Mutating a minibinder against an oyster hepatic lectin-like protein

The target was the hepatic lectin-like protein of Saccostrea cucullata: MENQPQELAGSCKATACEEECVGLSNGRPVCLEDRFKDECLNSLKITGGMKYCFVKKFLKWHAARDSCISMGAHLLIIETEAEQNFIQRQAFGEKWWIGGTDVNSEGTYYWEHSNSALNYTNWMKNEPNGGSRENCIEVLYLGDWNDKSCYTLTYYICEK

The starting binder was: MERFLEDIYEDLREILAGNKEKLSRVYVALRALRKSYREEGRLSDADIDAFKALLRDFGIDPDLFFQ

Predicted structure:
Amino acid sequence: MENQPQELAGSCKATACEEECVGLSNGRPVCLEDRFKDECLNSLKITGGMKYCFVKKFLKWHAARDSCISMGAHLLIIETEAEQNFIQRQAFGEKWWIGGTDVNSEGTYYWEHSNSALNYTNWMKNEPNGGSRENCIEVLYLGDWNDKSCYTLTYYICEK
Amino acid sequence: MERFLEDIYEDLREILAGNKEKLSRVYVALRALRKSYREEGRLSDADIDAFKALLRDFGIDPDLFFQ
């Protein structure tokens, strides 16, 4: 059998994924959308076509970002008050990393995934105040945003 | 003021650890106080008194947070 990928391609070629398909080293196909769902089984929330995963693992911001990316997602971007309110109802009683940072921007916050400026914001009064050190956006218990050292360990929210 | 309310919730998470119903009720009450402050620039005495009464119902002395 000269074309081993064809026997294994009961794999991605024959698999109807909604998103990207990847072949595992054993030749089994895995749809990227299934990976996010599998990793987020008990914390997946869906509204307005958006999928959110509330991950209770304590990670530094960059590790949290990489975790989201590994699931075919990204750290949460909050663009509207309605989205903020939805997240707060789901995020009850915890603090969470989201996708905003001032890293590589000298104190100006932006959404890293989209490389876009913040339009909607929900900063706690007198925030951000972290200075020029690498800071990232944390949603606090009551929903206000705080700038925190990106090296702090916090839970995180992925979206896709 | 918003930091004050955030700190109250953080303390109550420790005091009420494991009681999700009571934590949910204080969360809702603190959010109401936060909303009142953002809209009016101060906390309503009635809202503060209601929160204190909630704390007393839970066996928590409100003087831990209010002078």

All structures and outcomes here were predicted by computation, and none was measured experimentally.

The first candidate, E2G, was predicted to bind the target far better than the starting design. In the binder's first helix, E2 had rested against target M124 and hydrogen-bonded to the backbone of K125, but it also sat close to target D144, which carries the same charge. Glycine kept only a glancing contact with M124. Relief of the repulsion plausibly outweighed the lost contacts, and this candidate became the parent.

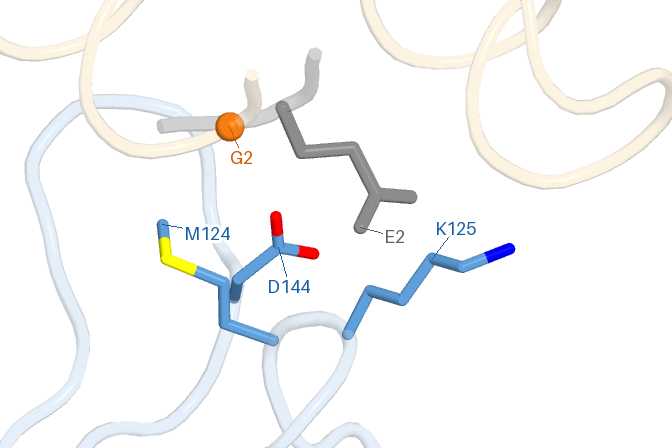
E2G beside target M124, K125 and D144, with the old side chain in gray, the new one in orange and target residues in blue. These views use one predicted model apiece and draw its polar contacts as dashes; a bond that most other predictions lack is treated as absent in the text.

Next came E10R, and the predicted call was much weaker binding. Binder E10, further along the first helix, had lain against target Y141 and hydrogen-bonded to it, whereas arginine hardly reached the ring. The reversed charge may also have been unwelcome near target K95. The parent kept E10.

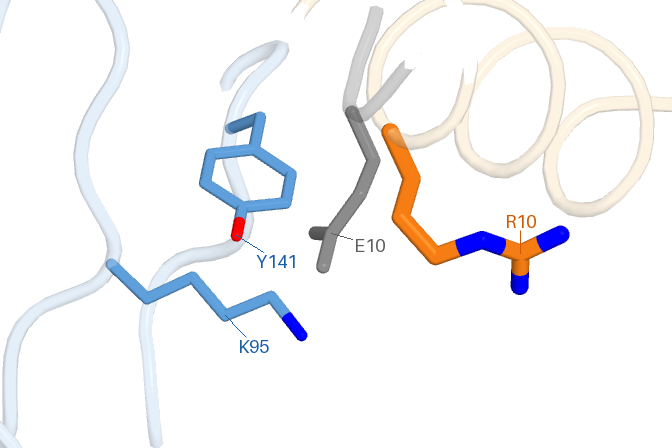
E10R with target K95 and Y141.

With S24F and Y37W together, the modelled complex was likely tighter than the parent's. Both positions lie in the binder's second helix, and both kept their partners, with 24 against target F92 and 37 against target K125. Phenylalanine offers F92 more nonpolar surface than serine does, and tryptophan offers the lysine's long side chain a broader ring. Either could have accounted for the gain, and both were carried forward.

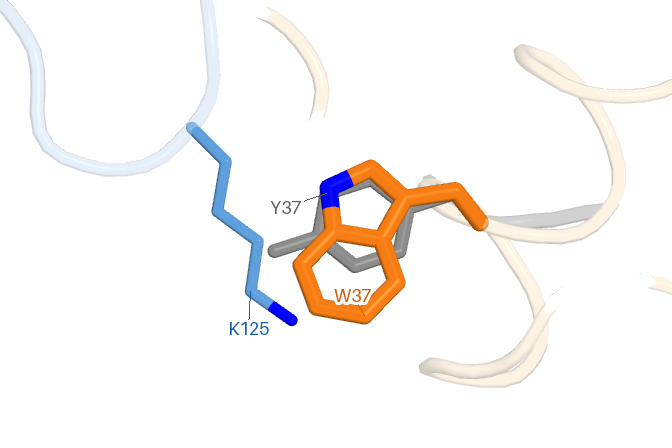
Y37W with target K125.

What K20V with R34K did in the model was reduce binding sharply. Binder position 20 only grazed target F92 with either side chain. In the second helix, K34 kept the arginine's salt bridge to target D144 and its hydrogen bond to the L142 backbone, but no longer lay against L142. Binder Y27 and R31 also rearranged their hydrogen bonds around target Q88. Arginine's broad, flat tip may have mattered beyond its charge, although K20V could have contributed. Neither mutation was kept.

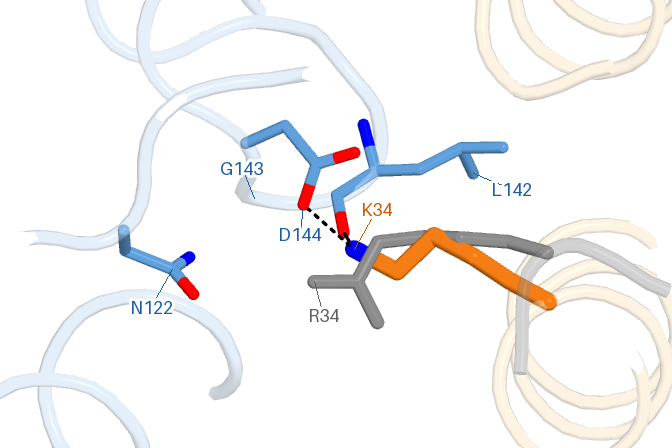
R34K with target N122, L142, G143 and D144.

For the candidate carrying L5Y, F24V and R34Y, the computed result was a large loss relative to the parent. Binder position 5 stayed at the fringe of target L142, and the smaller V24 still met F92. Y34 touched target L142 and D144 and hydrogen-bonded to the latter, but gave up the salt bridge and the bond to the L142 backbone. Binder L30 lost its contact with L142 too, and R31 its backbone bond there. New contacts appeared elsewhere, but the weakened hold around L142 and D144 was a plausible cost, and the candidate was dropped.

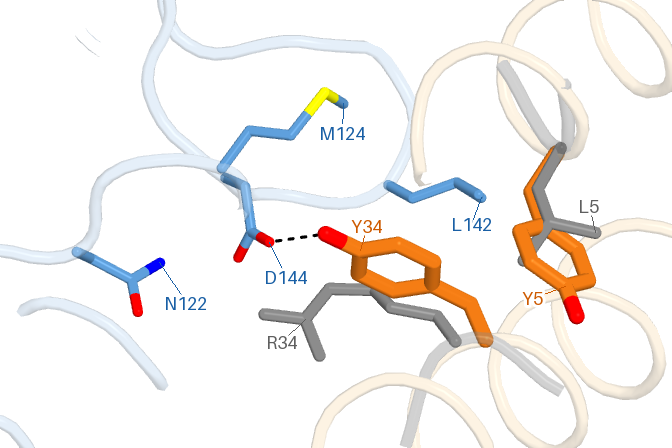
R34Y and L5Y with target N122, M124, L142 and D144.

The variant with E6D and R31I was predicted to bind far worse than the parent. From the first helix, binder E6 had nestled against target L140, Y141 and L142 while hydrogen-bonding to the backbone of the last two. Aspartate kept those bonds but, being a carbon shorter, lost the packing against L142. In the second helix, I31 still touched L142 but could not replace the arginine's bond to its backbone. Each mutation thus took something from the same target residue, and both were discarded.

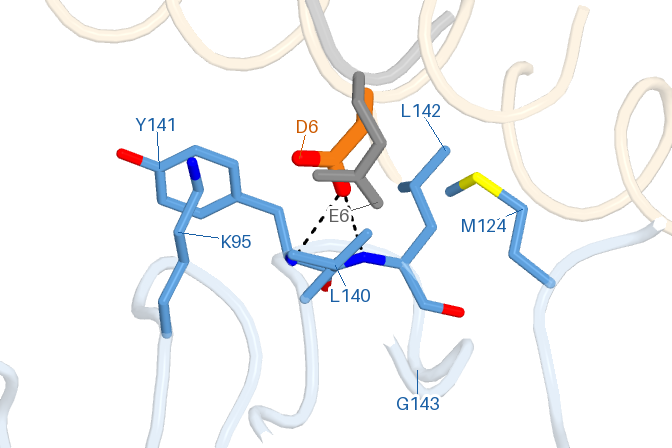
E6D with target K95, M124 and the stretch from L140 to G143.

The following candidate combined E6W, R38K and G41S, and the prediction was a steep drop in binding. It could not be placed reliably on the target, so only the old contacts offered clues. Tryptophan cannot accept hydrogen bonds from backbone amides as a carboxylate can, and may have been too bulky at position 6. Binder R38, in the second helix, had bonded to target N122 and the W123 backbone while pairing with D144, a network lysine would struggle to span. G41, in a binder loop, had only brushed target K125. The parent was retained.

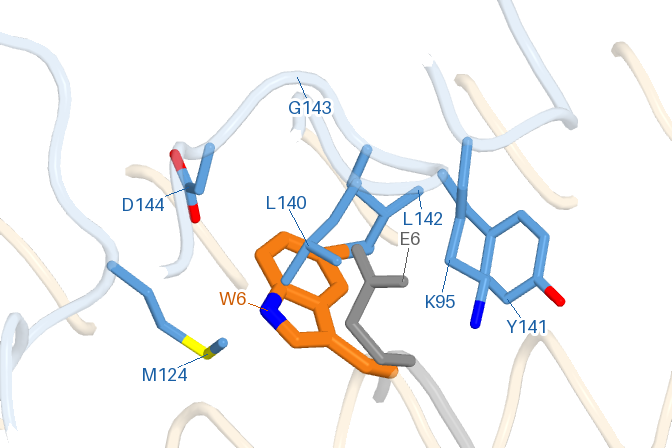
E6W with target K95, M124 and the stretch from L140 to D144.

The complex bearing E6M and R31H was expected to be much looser than the parent's, and again no dependable binding arrangement emerged. Methionine has roughly glutamate's reach but lacks the carboxylate that engaged the target backbone at Y141 and L142. Histidine may have been too short to make R31's bond to the L142 backbone. The two effects could not be separated, and neither mutation went forward.

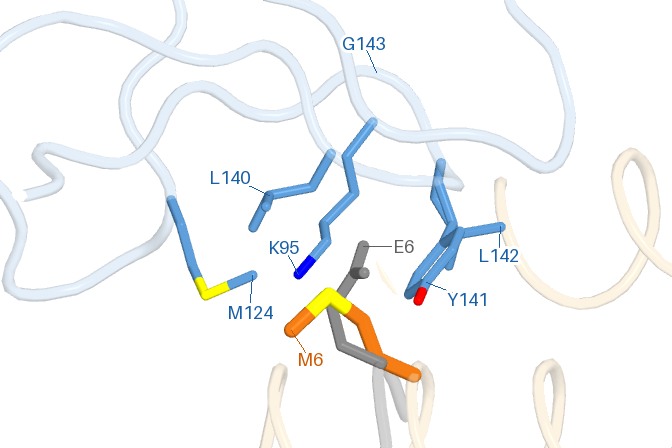
E6M with target K95, M124 and the stretch from L140 to G143.

Together, F24L, Y27L and R31Q reduced predicted binding. Along the binder's second helix, L24 still lay against target F92. Y27 had spanned target F92 and L142 and hydrogen-bonded to Q88, whereas leucine met F92 and G93 and let go of both L142 and Q88. Q31 only skimmed Q88 and L142, losing the arginine's packing and backbone bond. The shorter side chains seemed to leave L142 poorly covered, and the parent stood.

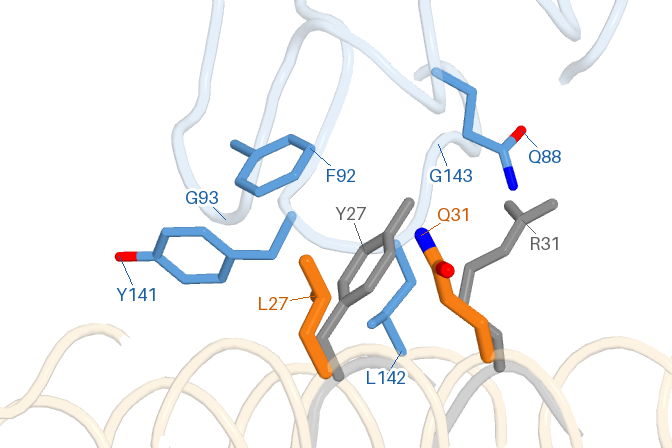
Y27L and R31Q with target Q88, F92, G93, Y141, L142 and G143.

For I48V, the modelled result was about parity with the parent. This position lies in the binder's third helix, and neither side chain made a lasting contact with the target, so little effect would be expected. Isoleucine stayed.

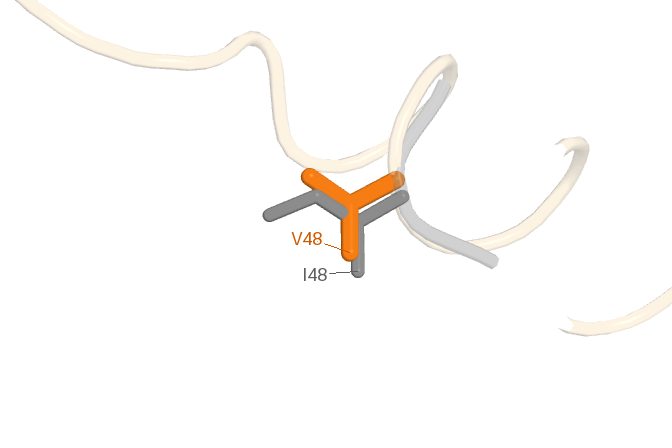
I48V, with no target residue close enough to be drawn.

The variant with E10H and R34I was predicted to bind far worse, and its position on the target was uncertain. Histidine removed the binder carboxylate that had bonded to target Y141. Isoleucine could supply neither R34's salt bridge to target D144 nor its bond to the L142 backbone. Either loss might have been enough, and both mutations were set aside.

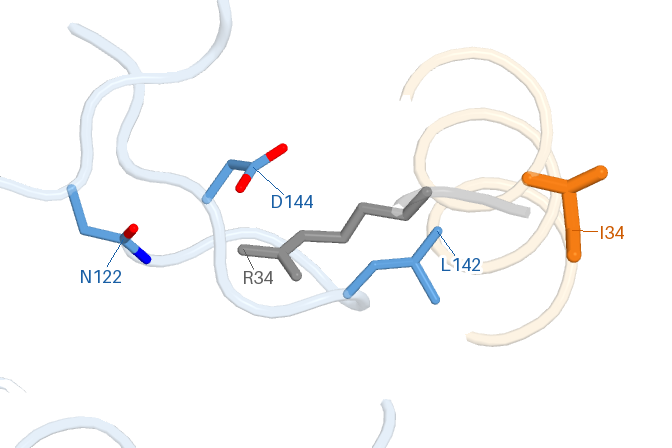
R34I, with the variant laid onto the parent's pose, beside target N122, L142 and D144.

A32K came next, and the predicted call was essentially no change in binding. Although position 32 neighbours R31 in the binder's second helix, neither alanine nor lysine engaged the target steadily. The added charge apparently had no partner, and the parent kept its alanine.

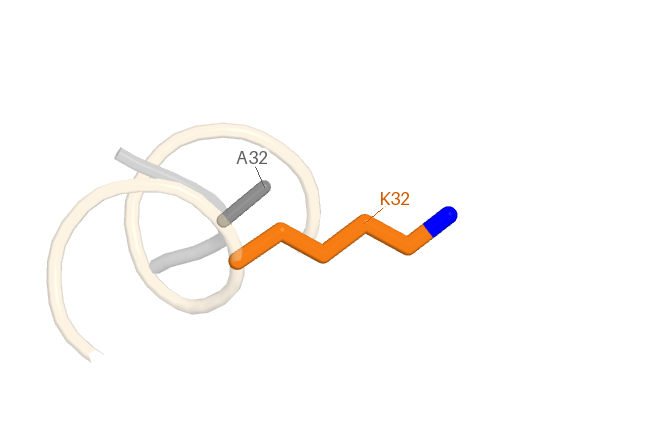
A32K, with no target residue close enough to be drawn.

With Y9F, R13K and L64R, the modelled complex was likely tighter than the parent's. In the first helix, F9 lay against target G93 and Y141 as tyrosine had, suggesting that the hydroxyl was dispensable. K13 kept the salt bridge to target E94 and traded the arginine's contacts with Y141 for a hydrogen bond to the G93 backbone. R64, in a binder loop, stayed clear of the target, like the leucine before it. Meanwhile binder E10 gained a salt bridge to target K95, R31 gained a bond to Q88, and Y27 shifted its bond to the Q88 backbone. These polar contacts may explain the improvement, though no single mutation could be credited. All three entered the parent.

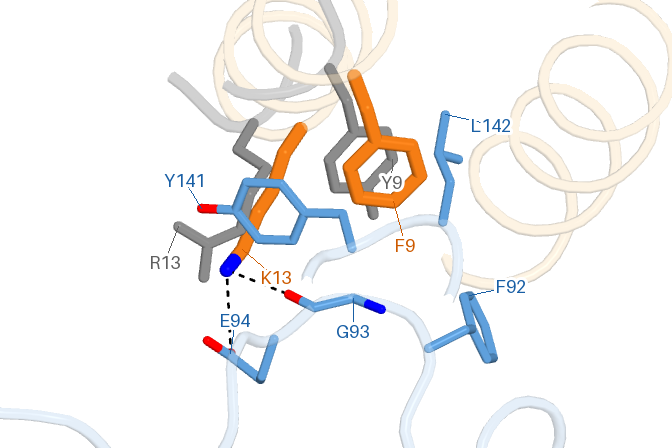
Y9F and R13K with target F92, G93, E94, Y141 and L142.

In the model, Y27H with R38Y reduced binding. Binder H27 still touched target F92 and L142, but bonded to the backbone of Y141 instead of Q88. Y38 lay against target K125 and D144 and hydrogen-bonded to both, at the price of the arginine's salt bridge to D144 and its bonds to N122 and W123. Neutral contacts may have been a poor substitute for that charged network, though H27 could have shared the blame. The pair was dropped.

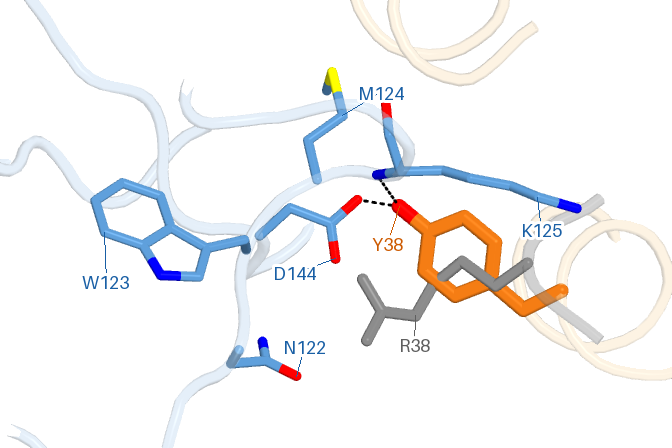
R38Y with target N122, W123, M124, K125 and D144.

For F9E, F24Y and Y27I, the computed result was a large loss, with no trustworthy placement of the binder. Glutamate put a charge where a ring had covered target G93 and Y141, not far from the acidic E94. Isoleucine removed the ring that had spanned target F92 and L142, along with the hydroxyl that reached Q88, while F24Y added a hydroxyl beside F92. Stripping aromatic packing from both helices was a plausible cause, and the parent was unchanged.

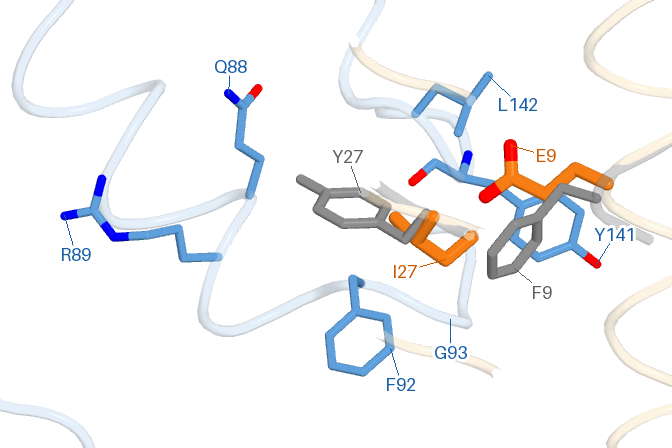
Y27I and F9E, with the variant laid onto the parent's pose, beside target Q88, R89, F92, G93, Y141 and L142.

The K13H variant was predicted to bind worse than the parent. Binder H13 kept the bond to the backbone of target G93 and also rested against that residue, but its link to E94 became a plain hydrogen bond. The salt bridge from binder E10 to target K95 disappeared as well. Histidine is mostly uncharged at neutral pH, so this position seemed to favor a full positive charge. Lysine was retained.

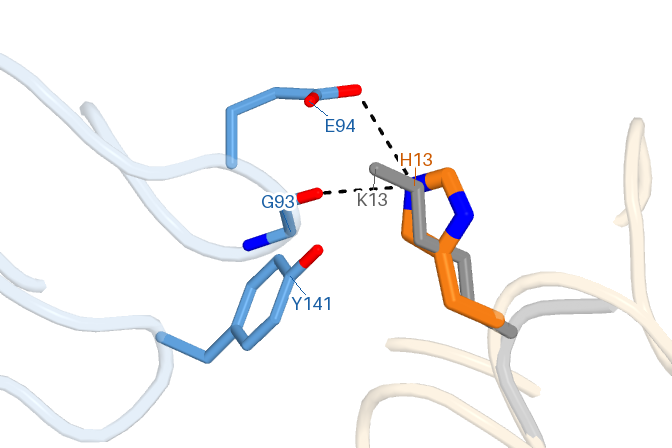
K13H with target G93, E94 and Y141.

The best design overall carried E2G, Y9F, R13K, S24F, Y37W and L64R. Its interface was modelled with confidence, and it was predicted to bind far better than the starting design.

Its sequence was: MGRFLEDIFEDLKEILAGNKEKLFRVYVALRALRKSWREEGRLSDADIDAFKALLRDFGIDPDRFFQ

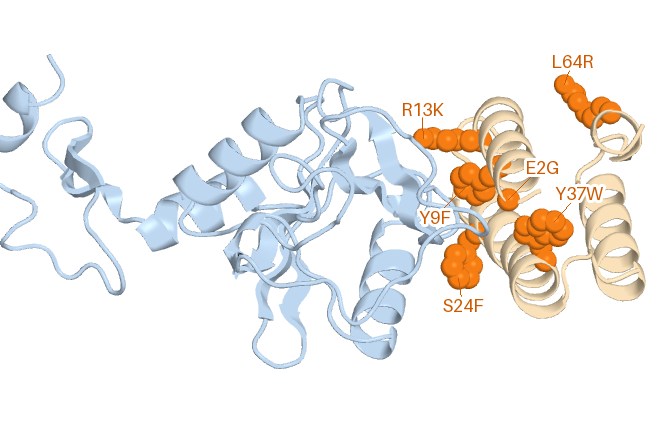
The whole final complex, with the target in pale blue, the binder in pale orange and side chains that differ from the start as orange spheres.

Overall, the predictions favored a binder that enclosed target Y141 and L142 between two helices. Binder E6 supplied a carboxylate for their backbone, with enough length to pack against L142, while Y27, L30, R31 and R34 met that leucine from the second helix. Aromatic rings suited positions 9, 24, 27 and 37, covering target G93 and Y141, F92, and K125. Charges were best when complementary, with glutamate at binder position 10 for target K95, lysine at 13 for E94, and arginines at 34 and 38 for D144.

The predictions argued most directly against an acid at binder position 2 near target D144, arginine at 10 and histidine at 13. Every candidate that replaced E6, Y27, R31, R34 or R38 also fared worse, even with conservative substitutions, although each carried other mutations too. The changes tried at 32 and 48, away from the interface, offered no predicted gain.